Designing a minibinder against a diguanylate cyclase

The target is a diguanylate cyclase from Desulfobacter postgatei.

Target sequence: MNQLDMMATRDVLTRVLTRKRFFELGEPLFNASGSELYVLMIDIDYLKKINDQYGHDVGDIVLKTVANVIKDVLPPDAIFGRMGGKDFSVMYTAQTHEVSMDIVSDILKTVAETRIPLKDGSAVSCTISIGIGRKYPEFNSLGSLLQEADITLCQAKESGRNTSIFRDR

Starting binder sequence: SEEEEEIEEMFEALVEIADKIEKEIDKKDLSNEEIEDADEILREIEEFLEFLMIEMDELGIDNRELLERIEEMKERVEELLYRI

This is the structural model for those sequences.
């Protein structure tokens, strides 16, 4: 894989998919799937506060560590990308709703339990908030399904962060 | 239509979020961290409201009552942002 391919497909900091590559892989999966399809929108809680307190190089370490922790929990065929400065998106299929919720619960717990060591021997930790969207017939594009997950992410933040929200249909 | 019903449900979720934030603002006991939280969430609601209006236009949904409610909600969010 040459350097131009890596720049087009992977986020330089976290090595997860770029926004563009996420949609390129995600659109075919969306079109081929029914209600077994889930998307997640994930925000790192209070990353600005970490940057303000410890500097941006620590914030970058947090982003990289959180991305790696999420990747290790996800099913191997999940589509995982960075949508913005602190936002990640995930797309996967699950045989049951319960399996999907177990994945989400595992992500939340594992990130919250992760200690991120710093050069001075101290450590930082953080949590994430997750919005969940499940494909139903009224979602006729990947974009609209991600918008649902964005709204439920907003609800997760409002309810206290370090949690996930799913709107049952 | 199903798309219109989905937009209405998304809108009602945003109203619910704003209602909860307004109750916290009305207590007038918010810490600086809670104020920053409310500001962030309210600005996200503004962005979502704009997305809903754009989606209605792109889908050709002509629902004057819903558009008026979205506009009223945008004004309400701006008022809440001013109060904090």
């Amino acid at each position: 894989m040459n350097q131009l391919d890596m720049m087009a497909t992977r986020d330089v900091l976290t090595r997860v998919l770029t926004r563009k590559r996420f949609f390129e892989l995600g659109e075919p999966l969306f079109n081929a799937s029914g209600s077994e399809l889930y998307v997640l929108m994930i925000d790192i809680d209070y990353l600005k506060k970490i940057n303000d307190q410890y500097g941006h190089d620590v914030g970058d370490i947090v982003l990289k560590t959180v991305a790696n922790v999420i990747k290790d929990v996800l099913p191997p065929d999940a589509i995982f990308g960075r949508m913005g400065g602190k936002d990640f998106s995930v797309m996967y299929t699950a045989q049951t709703h319960e399996v999907s919720m177990d994945i989400v619960s595992d992500i939340l717990k594992t990130v919250a339990e992760t200690r991120i060591p710093l050069k001075d021997g101290s450590a930082v930790s953080c949590t994430i908030s997750i919005g969940i969207g499940r494909k139903y017939p009224e979602f006729n594009s990947l974009g609209s399904l991600l918008q649902e997950a964005d709204i439920t992410l907003c609800q997760a933040k409002e309810s206290g962060r370090n949690t996930s929200i799913f709107r049952d249909r | 239509s199903e798309e219109e019903e989905e937009i209405e449900e998304m809108f009602e979720a945003l109203v619910e979020i704003a209602d909860k934030i307004e109750k916290e603002i009305d207590k007038k006991d918010l810490s600086n961290e809670e104020i920053e939280d409310a500001d962030e969430i309210l600005r996200e609601i503004e962005e979502f409201l704009e997305f809903l209006m754009i989606e209605m236009d792109e889908l050709g949904i002509d629902n004057r009552e819903l558009l008026e409610r979205i506009e009223e909600m945008k004004e309400r969010v701006e008022e809440l942002l001013y109060r904090i």

Every structure and binding effect described here is computed rather than measured.

Does the E55I design lose or gain affinity relative to the starting binder?

Result: It is predicted to lose a great deal. Glu55, on the binder's second helix, only grazes the target's Ser144, yet with isoleucine there no reliable binding arrangement emerges. So slight a contact does not explain the loss. The starting binder remains the template, the best design so far, on which each new edit is made.

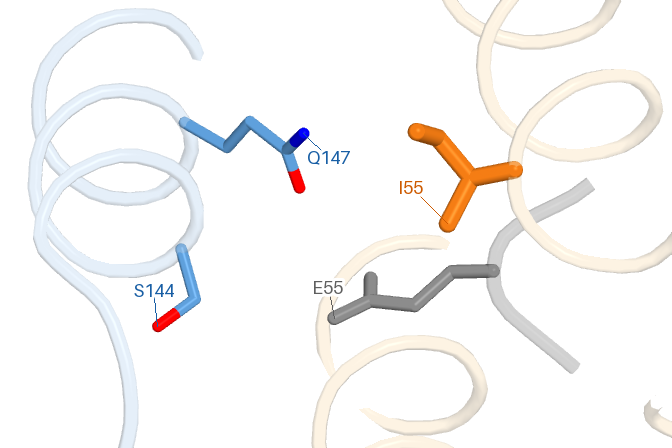
E55I near the target's Ser144 and Gln147, with the old side chain gray, the new one orange and target residues blue. These views use one predicted model apiece and draw its polar contacts as dashes; the text goes by what most predictions agree on, which may be fewer bonds.

Which word fits the binding of the E6F/E40N design, stronger or weaker?

Result: Much weaker, by prediction. In the template, Glu6 on the first helix forms salt bridges with the target's Arg167 and Arg169, while Glu40 on the second pairs with the target's Lys86, Lys157 and Arg161. The edits remove both charges, and the binder no longer docks convincingly. This design cannot tell us how the blame divides.

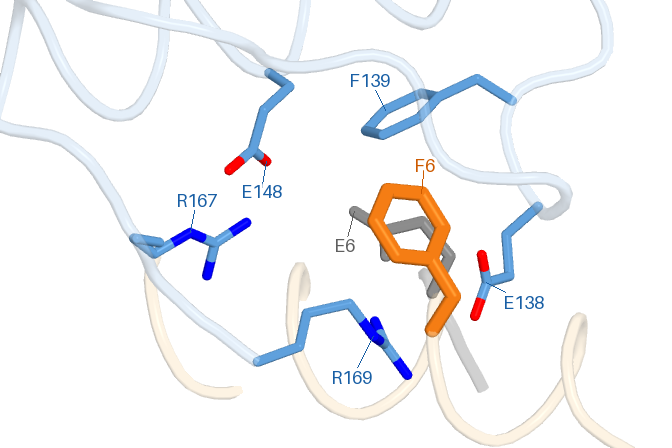
E6F beside the target's Glu138, Phe139, Arg167 and Arg169.

Does M10Y improve recognition of the target?

Result: No, predicted recognition worsens sharply. Met10, on the binder's first helix, rests against the target's Gln147, Glu148 and Ile151. Tyrosine leaves the binder's placement uncertain, perhaps because its long, rigid side chain cannot fit where flexible methionine does.

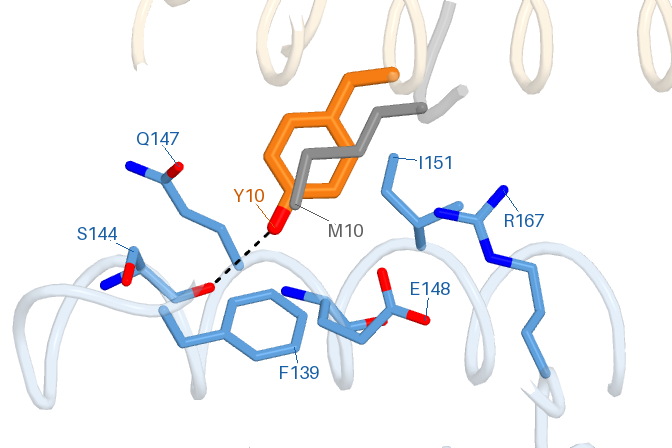
M10Y with the target's Gln147, Glu148 and Ile151.

Does F48Y push the binder's affinity up or down?

Result: Down, in the prediction. Phe48, on the binder's second helix, lies against the target's Asp150, Ile151 and Cys154. Tyrosine adds a backbone hydrogen bond with the target's Gln147 but gives up Ile151, suggesting that the nonpolar contact is worth more than the new polar one.

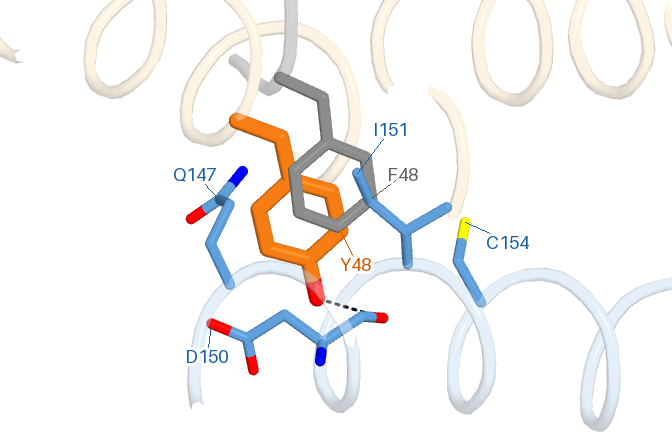
F48Y with the target's Gln147, Asp150, Ile151 and Cys154.

Does E3D impair binding to the target?

Result: Yes, modelled binding is impaired. Near the start of the binder's first helix, either acid forms a hydrogen bond with the target's Asn140. With aspartate, however, the binder's Glu6 loses its packing against the target's Glu138. The shorter side chain may keep its bond at the cost of shifting the helix.

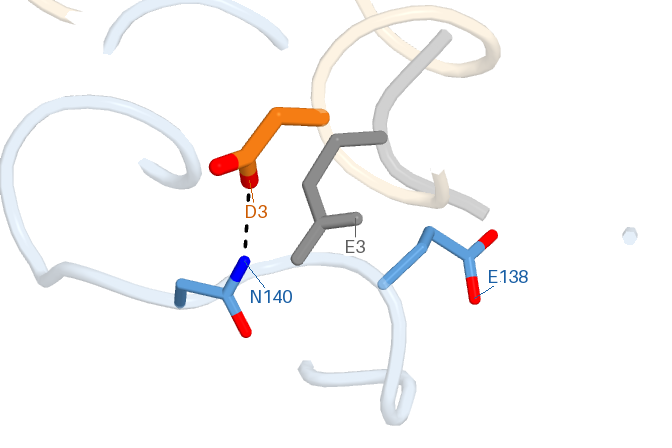
E3D near the target's Glu138 and Asn140.

Would you expect A13G/F48R to lose or gain affinity relative to the template?

Result: It loses heavily in predicted affinity, and no dependable complex emerges. Ala13, on the binder's first helix, has only marginal contact with the target, but glycine tends to destabilize helices. Arginine puts a charge where the binder's Phe48 meets the target's Ile151 and Cys154. Either edit could be responsible.

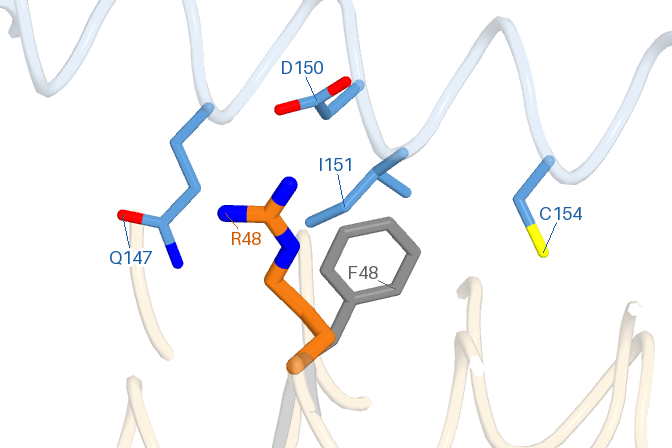
F48R, overlaid on the earlier design's pose, with the target's Asp150, Ile151 and Cys154.

Is binding stronger or weaker with A13M?

Result: Stronger, as computed. The binder's Ala13 scarcely reaches the target's Ile151, Gln155 and Arg167, whereas methionine settles against Ile151 and Arg167. Its longer, flexible side chain probably fills space that alanine leaves empty. The A13M design becomes the template.

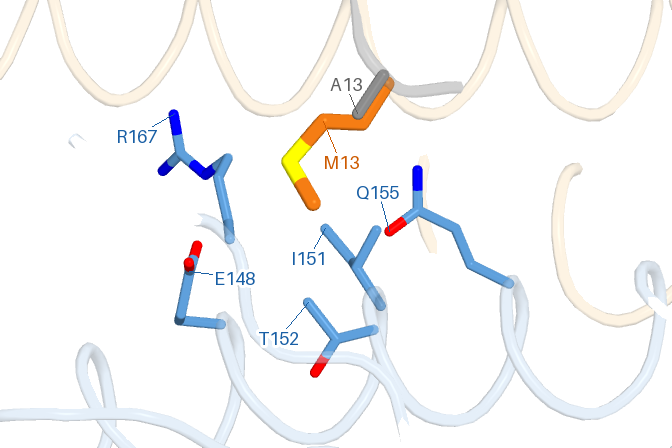
A13M with the target's Ile151, Gln155 and Arg167.

Does E40N on its own give this template better recognition of the target?

Result: No, predicted recognition is far worse. Asparagine is shorter than the binder's Glu40 and neutral, so it cannot replace the salt bridges to the target's Lys86, Lys157 and Arg161, and the binder finds no clear placement. This edit may therefore be enough to account for the E6F/E40N result.

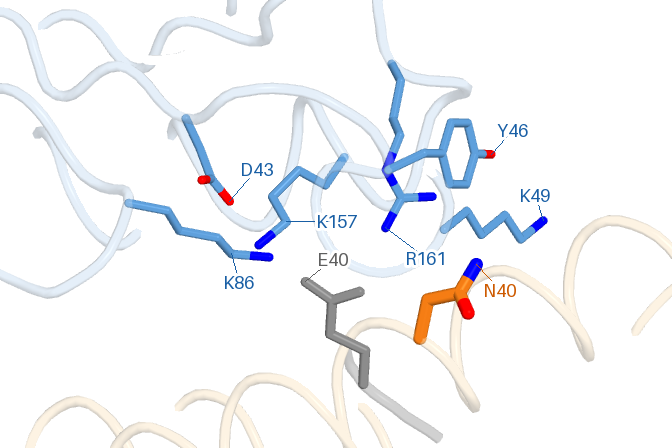
E40N among the target's Asp43, Lys86, Lys157 and Arg161.

Which way does E40Q move affinity, up or down?

Result: Far down, by prediction, again without a trustworthy complex. Glutamine keeps the length of the binder's Glu40 and can still form hydrogen bonds, which points to the negative charge as the missing ingredient. Attraction to the target's basic cluster apparently outweighs repulsion from its nearby Asp43.

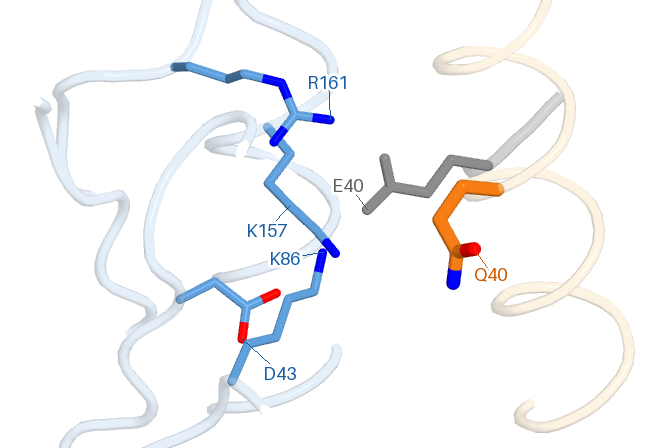
E40Q among the target's Asp43, Lys86, Lys157 and Arg161.

Does M10H impair binding?

Result: No, it greatly improves predicted binding. The binder's His10 keeps methionine's packing against the target's Glu148 and Ile151, loses that against Gln147, and adds a hydrogen bond to Glu148. Smaller than tyrosine, histidine seems to fit this spot while offering the acid a polar partner. The template now carries M10H/A13M.

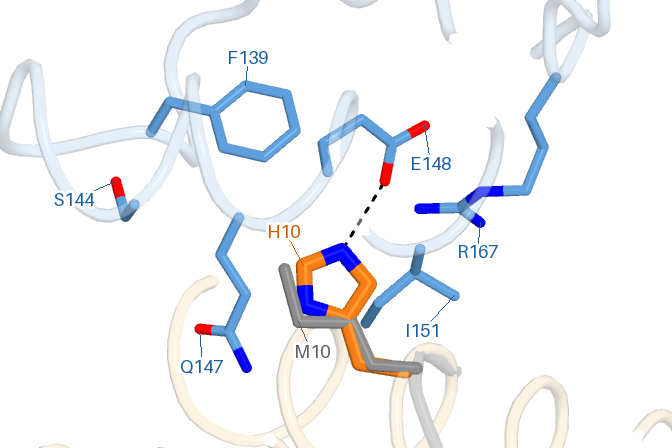
M10H with the target's Gln147, Glu148 and Ile151.

Does the L52F design lose or gain affinity?

Result: Neither; predicted affinity is about the same. Leu52, on the binder's second helix, only brushes the target's Gln147, and phenylalanine merely skims Gln147 and Ile151. Elsewhere, the binder's Ile21 and Asp37 gain packing against the target's Glu158 and Tyr46, respectively, without evident benefit. The template is unchanged.

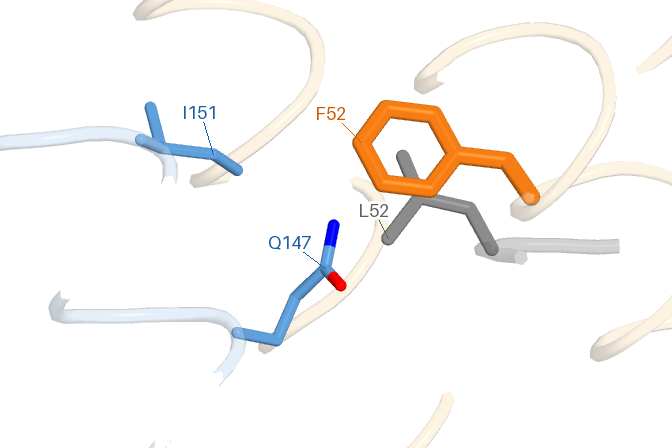
L52F near the target's Gln147 and Ile151.

Stronger or weaker: which describes binding with D37E?

Result: Weaker, in the prediction. Asp37, on the binder's second helix, forms a salt bridge with the target's Arg161. Glutamate keeps that bridge and adds packing against the target's Tyr46 and Arg161, so the contacts do not account for the decline.

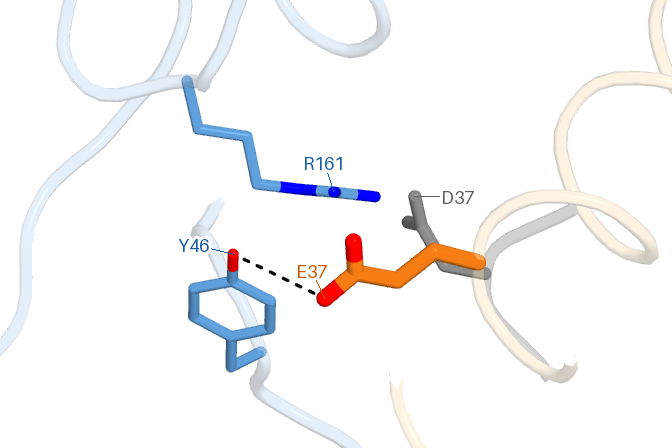
D37E beside the target's Tyr46 and Arg161.

Does E40M improve recognition of the target?

Result: No, computed recognition is much worse. In this template the binder's Glu40 pairs with the target's Lys86 and Lys157. Methionine loses both bridges and makes only glancing contact with the target's Arg161. A nonpolar side chain seems no more able than an amide to stand in for the charge.

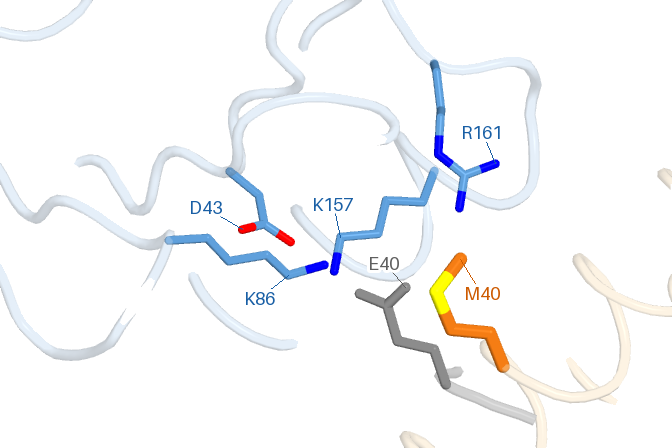
E40M among the target's Asp43, Lys86, Lys157 and Arg161.

Do you think E6D pushes affinity up or down?

Result: Down, as modelled. The binder's Glu6 lies against the target's Glu138 and Phe139 and bridges to its Arg167 and Arg169. Aspartate has the same charge but apparently too little reach, losing the bridges and hardly meeting those two loop residues. The binder's Phe51 also loses its packing against the target's Gln147.

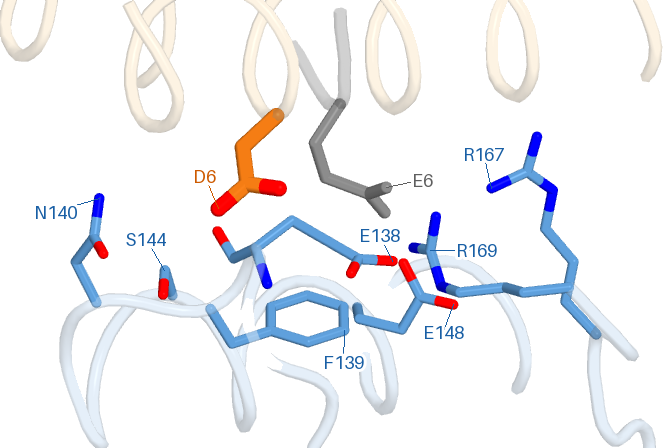
E6D with the target's Glu138, Phe139, Arg167 and Arg169.

Does H10D/D37E impair binding?

Result: Yes, predicted binding is severely impaired, with no credible docked arrangement. Aspartate replaces the binder's His10, a hydrogen-bond partner of the target's Glu148, with a charge likely to repel that acid. D37E is already unfavorable alone, so both edits may contribute.

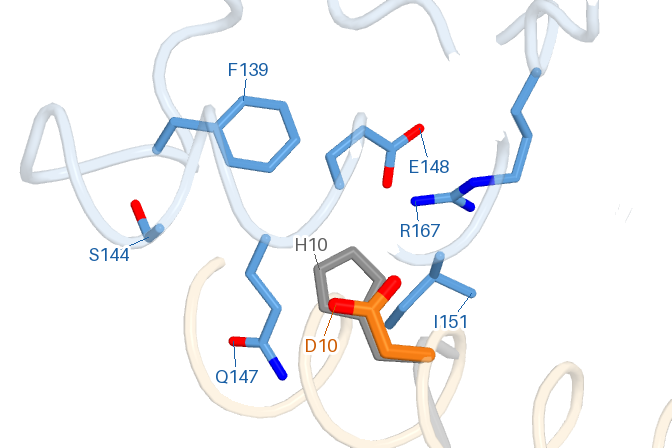
H10D, overlaid on the earlier design's pose, with the target's Gln147, Glu148 and Ile151.

Does E6V/L52F lose or gain affinity relative to the template?

Result: It gains predicted affinity. The binder's Val6 gives up the arginine salt bridges but still nestles against the target's Glu138 and Phe139, and it removes a negative charge near the target's Glu148. The binder's Phe52 now sits firmly against the target's Gln147 and Ile151. The extra packing by the binder's Ile21 and Asp37 returns, although its Glu9 comes close to the target's like-charged Glu138.

Since L52F alone makes little difference, the gain appears to need E6V, but whether valine acts alone or together with Phe52 is untested. Both edits join the template.

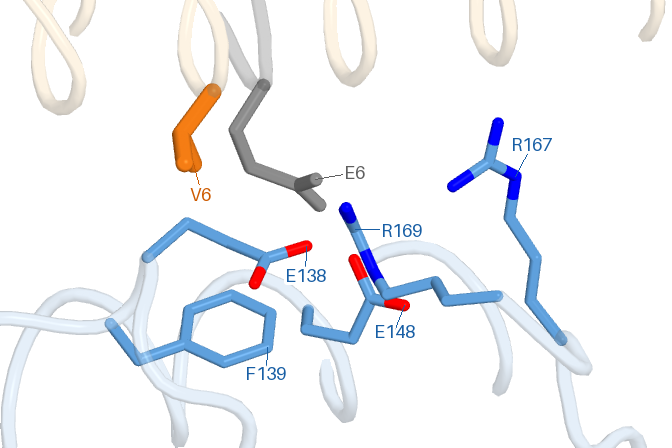
E6V with the target's Glu138, Phe139, Glu148, Arg167 and Arg169.

Is the binding of the E2K design stronger or weaker?

Result: Neither; the predictions are about equal. At the tip of the binder's first helix, glutamate and lysine alike only graze the target's Pro137, Glu138 and Asn140, probably too lightly for the charge reversal to matter. The edit is not kept.

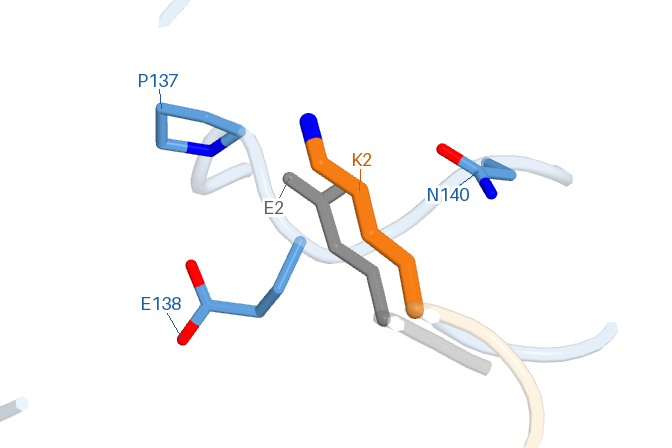
E2K near the target's Pro137, Glu138 and Asn140.

The best design overall carries E6V/M10H/A13M/L52F. It is predicted to bind far better than the starting binder, and its interface is modelled with confidence.

Final sequence: SEEEEVIEEHFEMLVEIADKIEKEIDKKDLSNEEIEDADEILREIEEFLEFFMIEMDELGIDNRELLERIEEMKERVEELLYRI

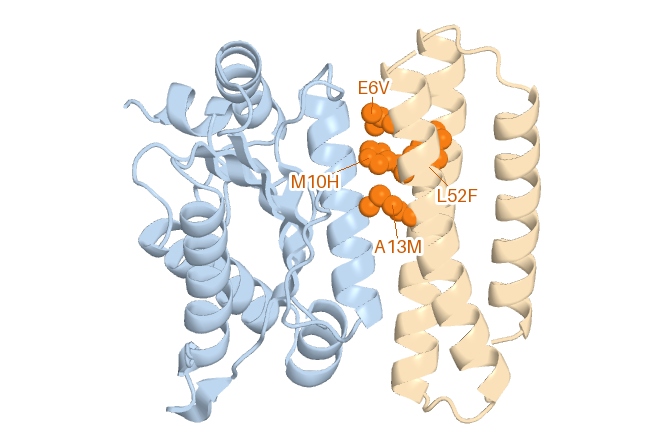
The final complex, with the target pale blue, the binder pale orange and the side chains changed by E6V/M10H/A13M/L52F as orange spheres.

What, then, does this target want from a binder? The predictions favor two helices that cover the target's Ile151 and Cys154 with nonpolar side chains, here the binder's Met13, Leu14, Ile17, Phe48 and Phe52. Methionine suits binder position 13 better than alanine, and phenylalanine suits position 48 better than tyrosine. Beside this patch, they favor histidine at binder position 10, where it can hydrogen-bond to the target's Glu148. Tyrosine is best avoided there, and probably an acid too.

The predictions also favor acids facing the target's Lys86, Lys157 and Arg161. The binder's Glu40 stands out, since every neutral replacement tried is very costly, and position 37 does better with aspartate than glutamate. At binder position 6, packing against the target's Glu138 and Phe139 appears to matter more than salt bridges, with valine favored at least alongside Phe52. Finally, the predictions argue against aspartate at binder positions 3 and 6, and against isoleucine in place of the binder's Glu55.